# Side-chain preferences of a minibinder against a DUF2712 protein

The target was a DUF2712 domain-containing protein from Bifidobacterium mongoliense, and the sequence used may represent a single domain.

Target sequence: MYAWSNTYRTPPRAKQDRSSSYVKLNAKSNGGSIWAWIETPSSTNVGTAVVNVGVGQQRFITQNVYENGYRQALLGVSDANSDLAAAKVSGVWSSDSV

The binding site consisted mainly of strands and neighbouring loops. It was occupied by a minibinder of 70 residues.

Starting design: EEEEEEEEEDPDVVRLVRSARRTARELAARGMSNPNAFVIYRRGGKTIVKSYAAANGKDEEQVQEVEEEN

Modelled complex:
Amino acid sequence: MYAWSNTYRTPPRAKQDRSSSYVKLNAKSNGGSIWAWIETPSSTNVGTAVVNVGVGQQRFITQNVYENGYRQALLGVSDANSDLAAAKVSGVWSSDSV
Amino acid sequence: EEEEEEEEEDPDVVRLVRSARRTARELAARGMSNPNAFVIYRRGGKTIVKSYAAANGKDEEQVQEVEEEN
């Protein structure tokens, strides 16, 4: 599933080791799911998985941020329903799952 | 002064932030490295992305506004 033109990115956080990143979707007012992935501030080419996360679900996101020499990561998010205009989304993420 | 000076958040957003921050604190207590609550919502034609680190029981809010692209 390719993202719509509307993708959103969190502020970056430190990436401290090779561990997978983590995301949990707590709530999404229009239901359904999100797509989530990992970027760095300067590059999207870090081998990130793109995972589908339903409400209440959590996923680990593999990527090569640390391995490629970057030390910051951020979460990219898009609405899998293509209906983000009225959506309110909340969850938790971490750059390093450990 | 009766009128709130700062722009008040939608009550639903406040609730979502509070719940997500609780989840992040629970994950940190279980040993997860630097969990962050995040909230994404629209206001005034813009999308607001907020992130909250669950450090030492004091949450620090970071806010990023993102203009919609065509």

All structures and binding outcomes described here came from computation, and none was measured.

Initially, the binder's first strand paired with the target backbone at V89, G91 and W93. Its helix lay against target K88, N26, V92 and Y22, while its second and third strands met target Y8, P11 and R13. Each round tested mutations on the best design so far, the incumbent.

## The helix and the surface from target Y8 to R13

Round 1 introduced L16M in the binder's helix, and predicted affinity was essentially unchanged. Leucine had rested against target K88, whereas methionine also reached A27, V89 and S90. The broader contact was not enough to displace the starting design.

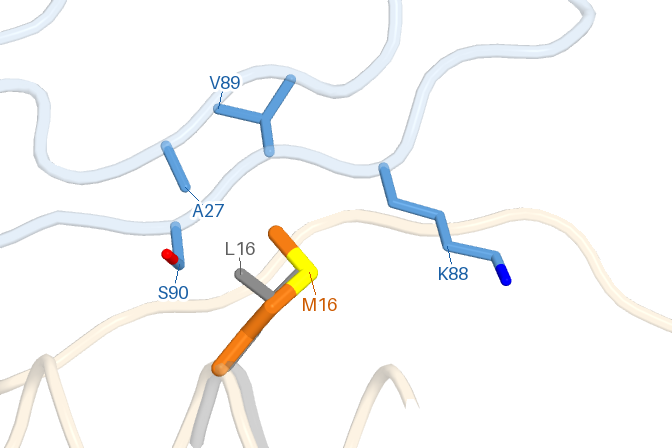
L16M beside target A27, K88, V89 and S90, with the old side chain gray, the new one orange and target residues blue. Each close-up shows one of several predicted models, with close polar atoms joined by dashes; only those that persist from model to model count as bonds in the text.

In round 2, Y52L/Q62N had a neutral predicted effect. Binder position 52, on the second strand, only grazed target R13 with either side chain. On the third strand, the shorter N62 stayed against target P11 but exchanged a hydrogen bond to R13 for bonds to the backbone of R9 and T10.

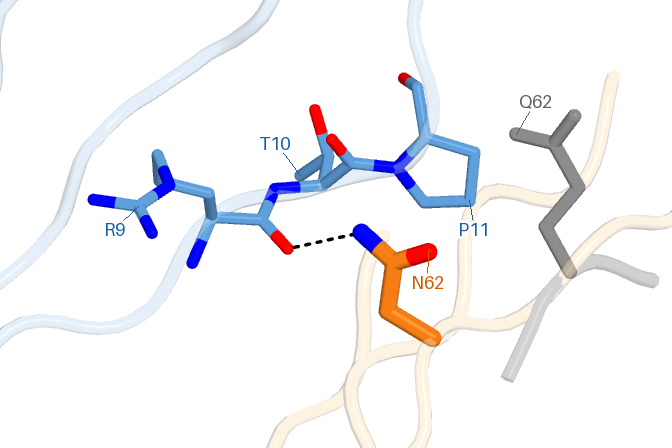
Q62N near target R9, T10 and P11, with the old binder laid onto the new pose.

V49I/Q62M, in round 3, was predicted to bind about as well as the incumbent. On the second strand, binder I49 kept valine's contact with target Y8 but not T10. Binder M62 still met target P11, although without an amide it lost the hydrogen bond to R13, which thus appeared dispensable.

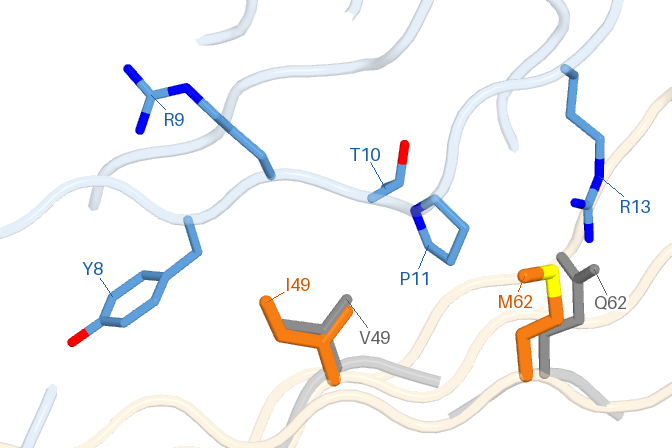
V49I/Q62M with target Y8, R9, T10, P11 and R13.

Round 4 tested D10E/T47I, which left predicted affinity much the same. The longer acid at binder loop position 10 preserved the salt bridge to target K88. Isoleucine on the second strand still lay against target Y8 but lacked threonine's hydrogen-bonding hydroxyl. The starting design remained the incumbent.

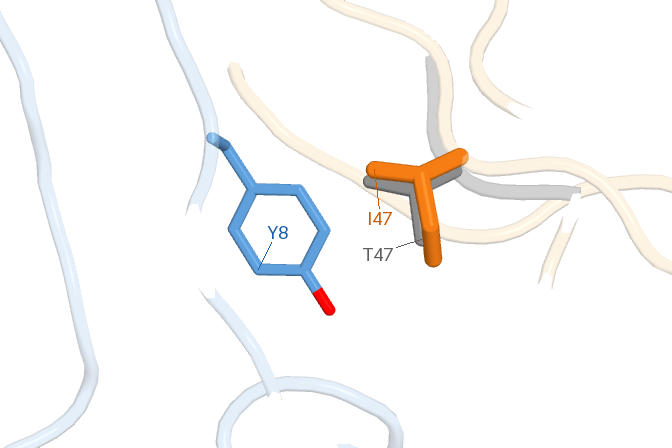
T47I beside target Y8.

With L16M/N34D in round 5, predicted affinity rose, and both mutations were carried forward. Methionine again extended beyond target K88 to A27, V89 and S90. In the loop before the binder's first strand, the loosely engaged N34 became an aspartate that formed a salt bridge with target R13, while binder N36, S51 and Q62 lost their hydrogen bonds to that arginine. Since L16M alone had been neutral, the charge pair was the likely source of the gain, alone or together with methionine.

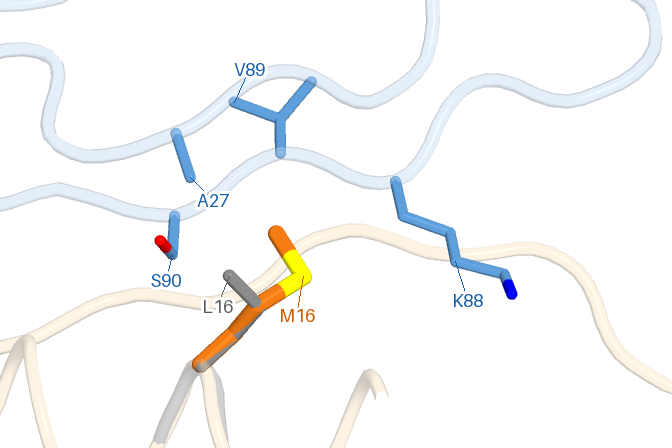
L16M with target A27, K88, V89 and S90.

## The binder's loop and sheet

Round 6 combined S33E/Q62M and was level with the new incumbent by the score. The loop glutamate gave up serine's backbone hydrogen bond to target S94 and bonded to target Q16, but nearby target D17 and D96 may have offset any benefit through repulsion. Binder M62 retained the contact with target P11.

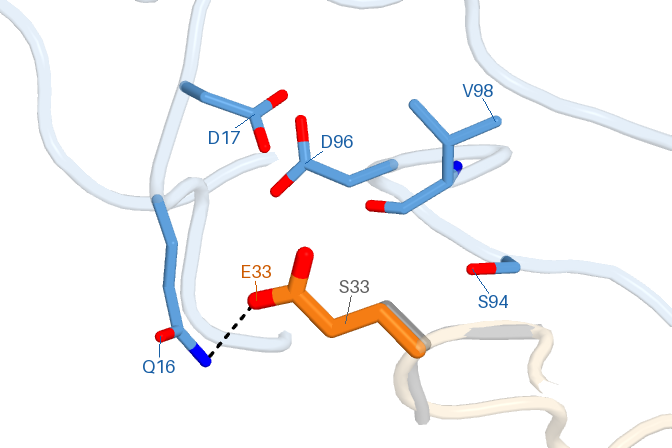
S33E among target Q16, D17, S94, D96 and V98.

V49I alone, in round 7, made no appreciable difference to predicted binding. The larger side chain turned a marginal approach to target Y8 into firm contact, while binder T47 lost its hydrogen bond to the same tyrosine.

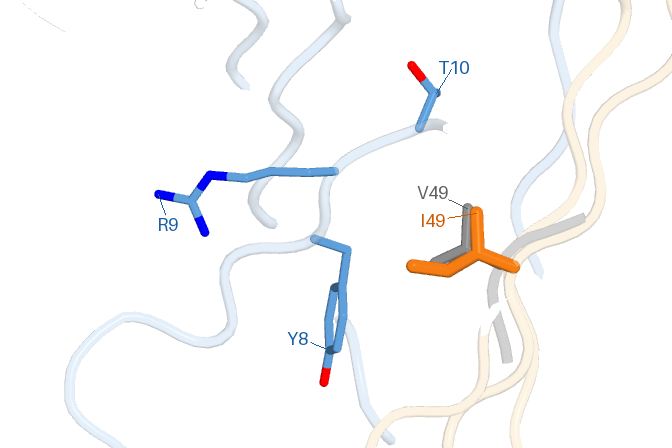
V49I near target Y8, R9 and T10.

The R42S/V49Q variant of round 8 was expected to be a comparable binder. On the first strand, binder R42 had only skirted target A85 and A87, so shortening it sacrificed little. Binder Q49 gained a hydrogen bond to the backbone of target R9, but third-strand contacts with target P11 and Y8 were lost.

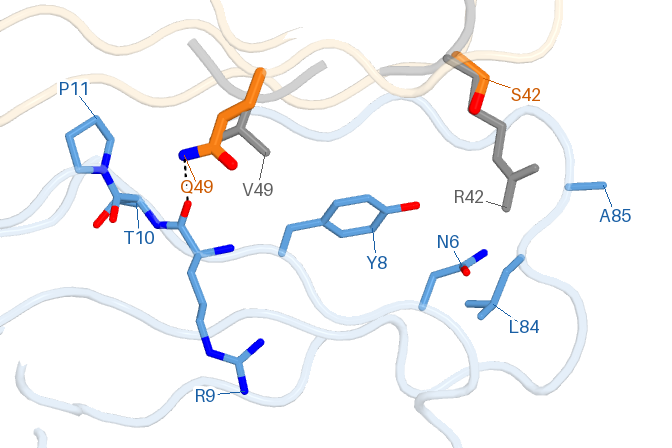
R42S/V49Q with target residues including Y8, R9, P11 and A85.

## Around the paired strands

Round 9 placed A20E in the helix, and predicted affinity fell sharply. Alanine had sat just within reach of target N26, S90, G91 and V92. The variant could not be placed reliably on the target, so the explanation is an inference: a long, charged side chain probably lacked both room and access to water there.

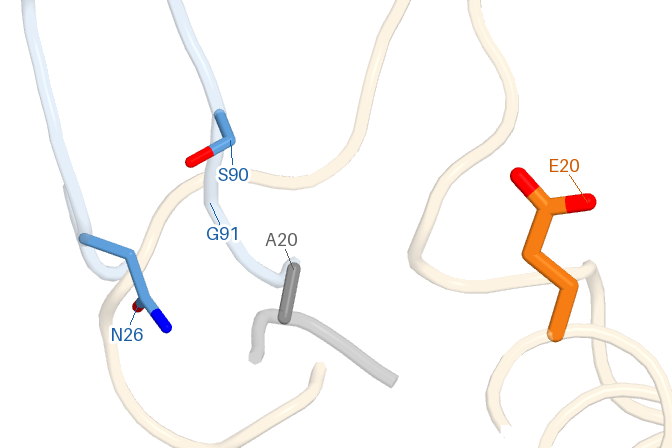
A20E near target N26, S90 and G91, with the variant laid onto the earlier design's pose.

In round 10, D34N/Q64I matched the incumbent by the score and was not adopted. Restoring asparagine removed the salt bridge to target R13, while isoleucine on the third strand took over glutamine's contact with target P11. Either both mutations mattered little or their effects cancelled.

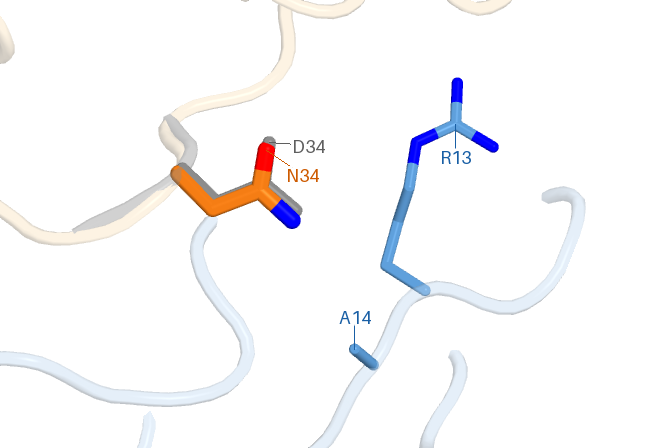
D34N beside target R13 and A14.

The predicted effect of P35D/N36H, in round 11, was strongly negative. Binder position 35 made only glancing contacts before and after, and H36 preserved both the contact with target R13 and the backbone pairing with W93. Binder M32 lost contact with target S94, which hardly explained so large a drop. Proline may have shaped the entry into the first strand, but neither mutation was tested alone.

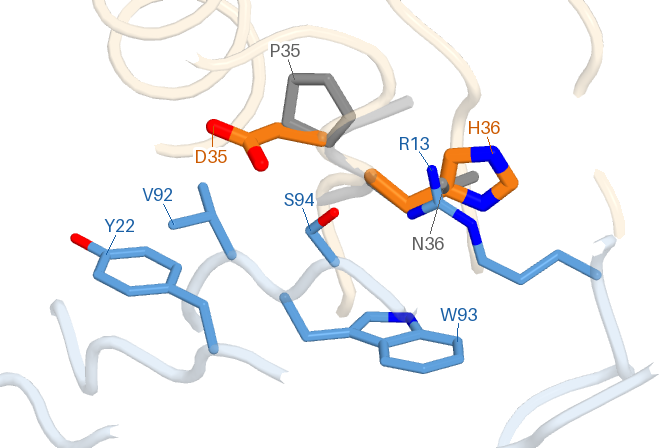
P35D/N36H with target R13, Y22, V92, W93 and S94.

Round 12 introduced D10F/A53D, and predicted affinity held steady. Phenylalanine lay against target K88 in place of the salt bridge, while on the second strand, aspartate formed a bridge to target R13, which alanine had scarcely reached. Some contacts with target Y8 and P11 also disappeared.

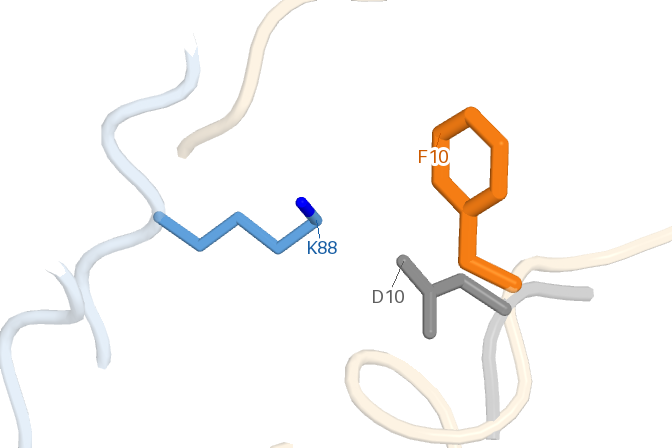
D10F beside target K88.

D34Q/I40Y, in round 13, was predicted to bind worse. Glutamine lost the salt bridge to target R13, though its backbone bonded to target S94. Tyrosine kept the first strand's pairing and its contacts with target Y8 and V77, adding side-chain contact with V89. The missing charge, the bulkier ring or both could have been responsible.

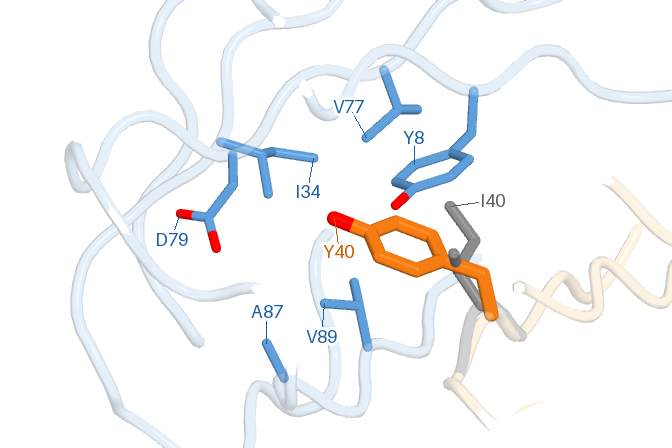
I40Y among target Y8, I34, V77, D79, A87 and V89.

Round 14 tested V39E, which was expected to be a far weaker binder. Valine had only brushed target V89 and S90, yet its replacement left no dependable model of the complex. Position 39 lay between two binder residues that paired with the target backbone, where a hydrophobic, strand-favouring side chain plausibly supported the fold better than an acid.

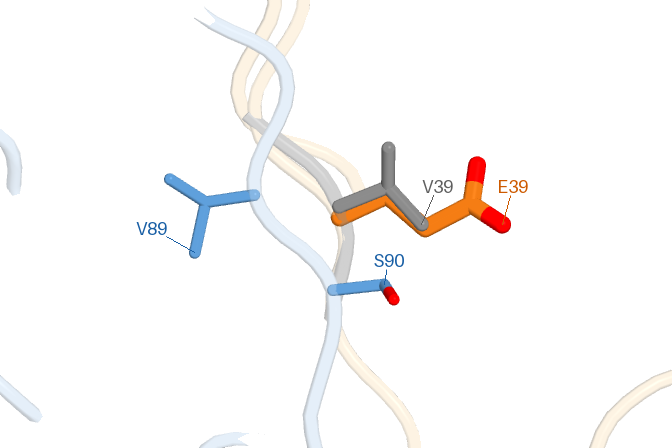
V39E near target V89 and S90.

## The flanks of the interface

In round 15, Q64I was superior by the score and entered the incumbent. Both side chains touched target P11, but isoleucine probably suited the nonpolar proline ring better. Binder D34 also gained a backbone hydrogen bond to target S94. The same mutation had brought no gain alongside D34N in round 10, which further suggested that the aspartate was useful.

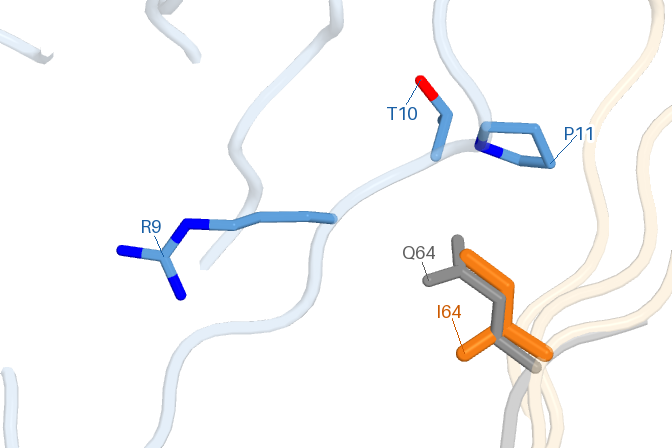
Q64I with target R9, T10 and P11.

S19H, in round 16, did not appreciably shift predicted affinity. At this helix position, histidine remained as marginal to target N26 as serine had been.

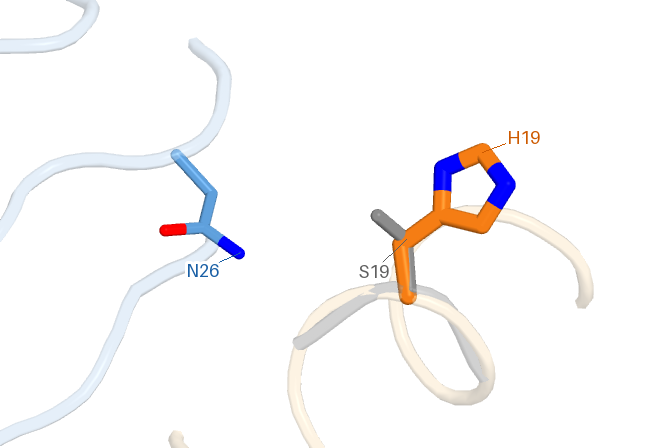
S19H near target N26.

For E7A in round 17, the predicted effect was neutral. Neither residue at this binder loop position made lasting contact with the target, so removing the charge broke no evident interaction.

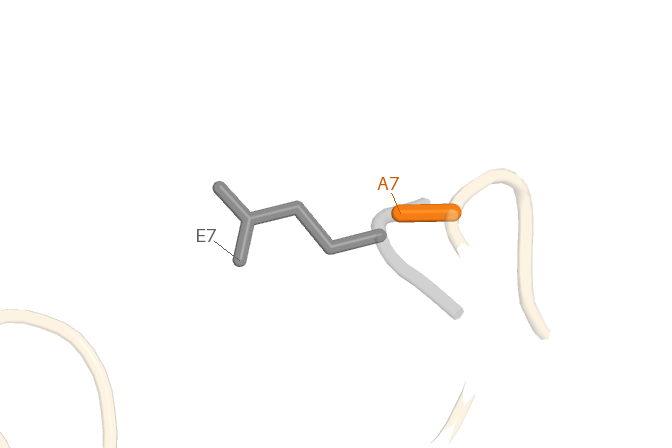
E7A, with no target residue close enough to be drawn.

Round 18 combined D10Y/R42F and was far inferior by the score. In the incumbent, binder D10 had formed a salt bridge with target K88, and binder R42 had rested on target A85. The variant's placement was too uncertain to assign new contacts. Earlier tolerance of D10F and R42S cast suspicion on a bulky ring at position 42, although no variant isolated it.

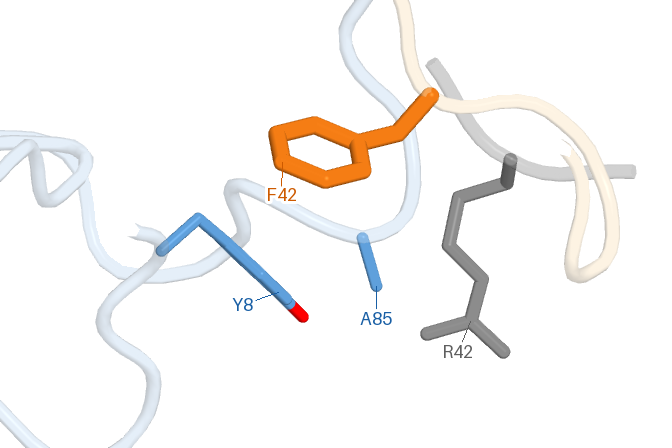
R42F near target Y8 and A85, with the variant laid onto the earlier design's pose.

With A53D in round 19, predicted affinity fell. Aspartate replaced alanine's faint contact with a salt bridge to target R13, so the contacts did not explain the loss. Binder D34 already paired with that arginine, and a second acid may have added little while being costly to shed water from. If so, D10F or the different background had masked that cost in round 12.

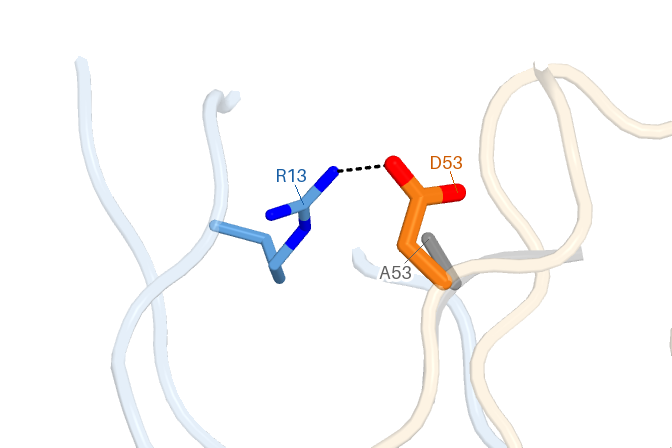
A53D beside target R13.

## What the target favoured

The best design was the incumbent from round 15, carrying L16M/N34D/Q64I. It was predicted to bind better than the starting design, and its interface was modelled with confidence.

Final design: EEEEEEEEEDPDVVRMVRSARRTARELAARGMSDPNAFVIYRRGGKTIVKSYAAANGKDEEQVIEVEEEN

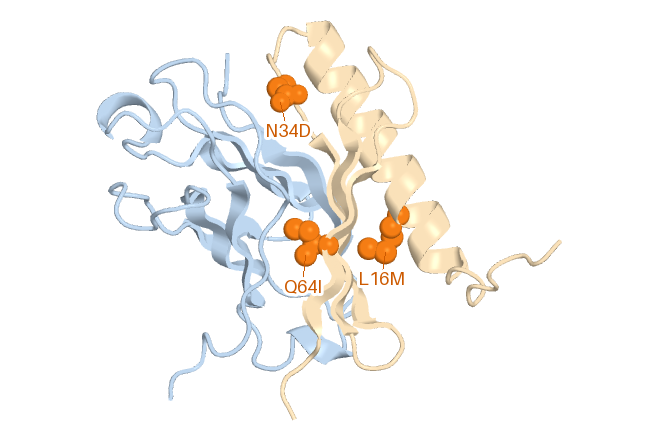
The final complex, with the target pale blue, the binder pale orange and the L16M/N34D/Q64I side chains as orange spheres.

The predictions favoured a binder built around backbone pairing of its N36, F38 and I40 with target W93, G91 and V89. Hydrophobic side chains surrounded this pairing: binder F38 against target V23, L75 and W93, binder I40 against target Y8 and V77, and binder A24, L27 and M32 over the patch formed by target Y22 and V92. Of these hydrophobic positions, only 40 was varied, so the roles of the others rested on modelled contacts.

Beyond this core, the predictions favoured an aspartate at binder position 34 facing target R13 and a nonpolar side chain at binder position 64 against target P11. Leucine or methionine served at binder position 16, and several peripheral hydrogen bonds were expendable. Glutamate at binder positions 20 or 39 was strongly disfavoured, and an added acid at 53 was at best unhelpful. P35D/N36H, D10Y/R42F and D34Q/I40Y were combinations to avoid. Above all, the predictions favoured keeping the binder's small A20 and hydrophobic V39, whose sparse contacts understated their sensitivity to mutation.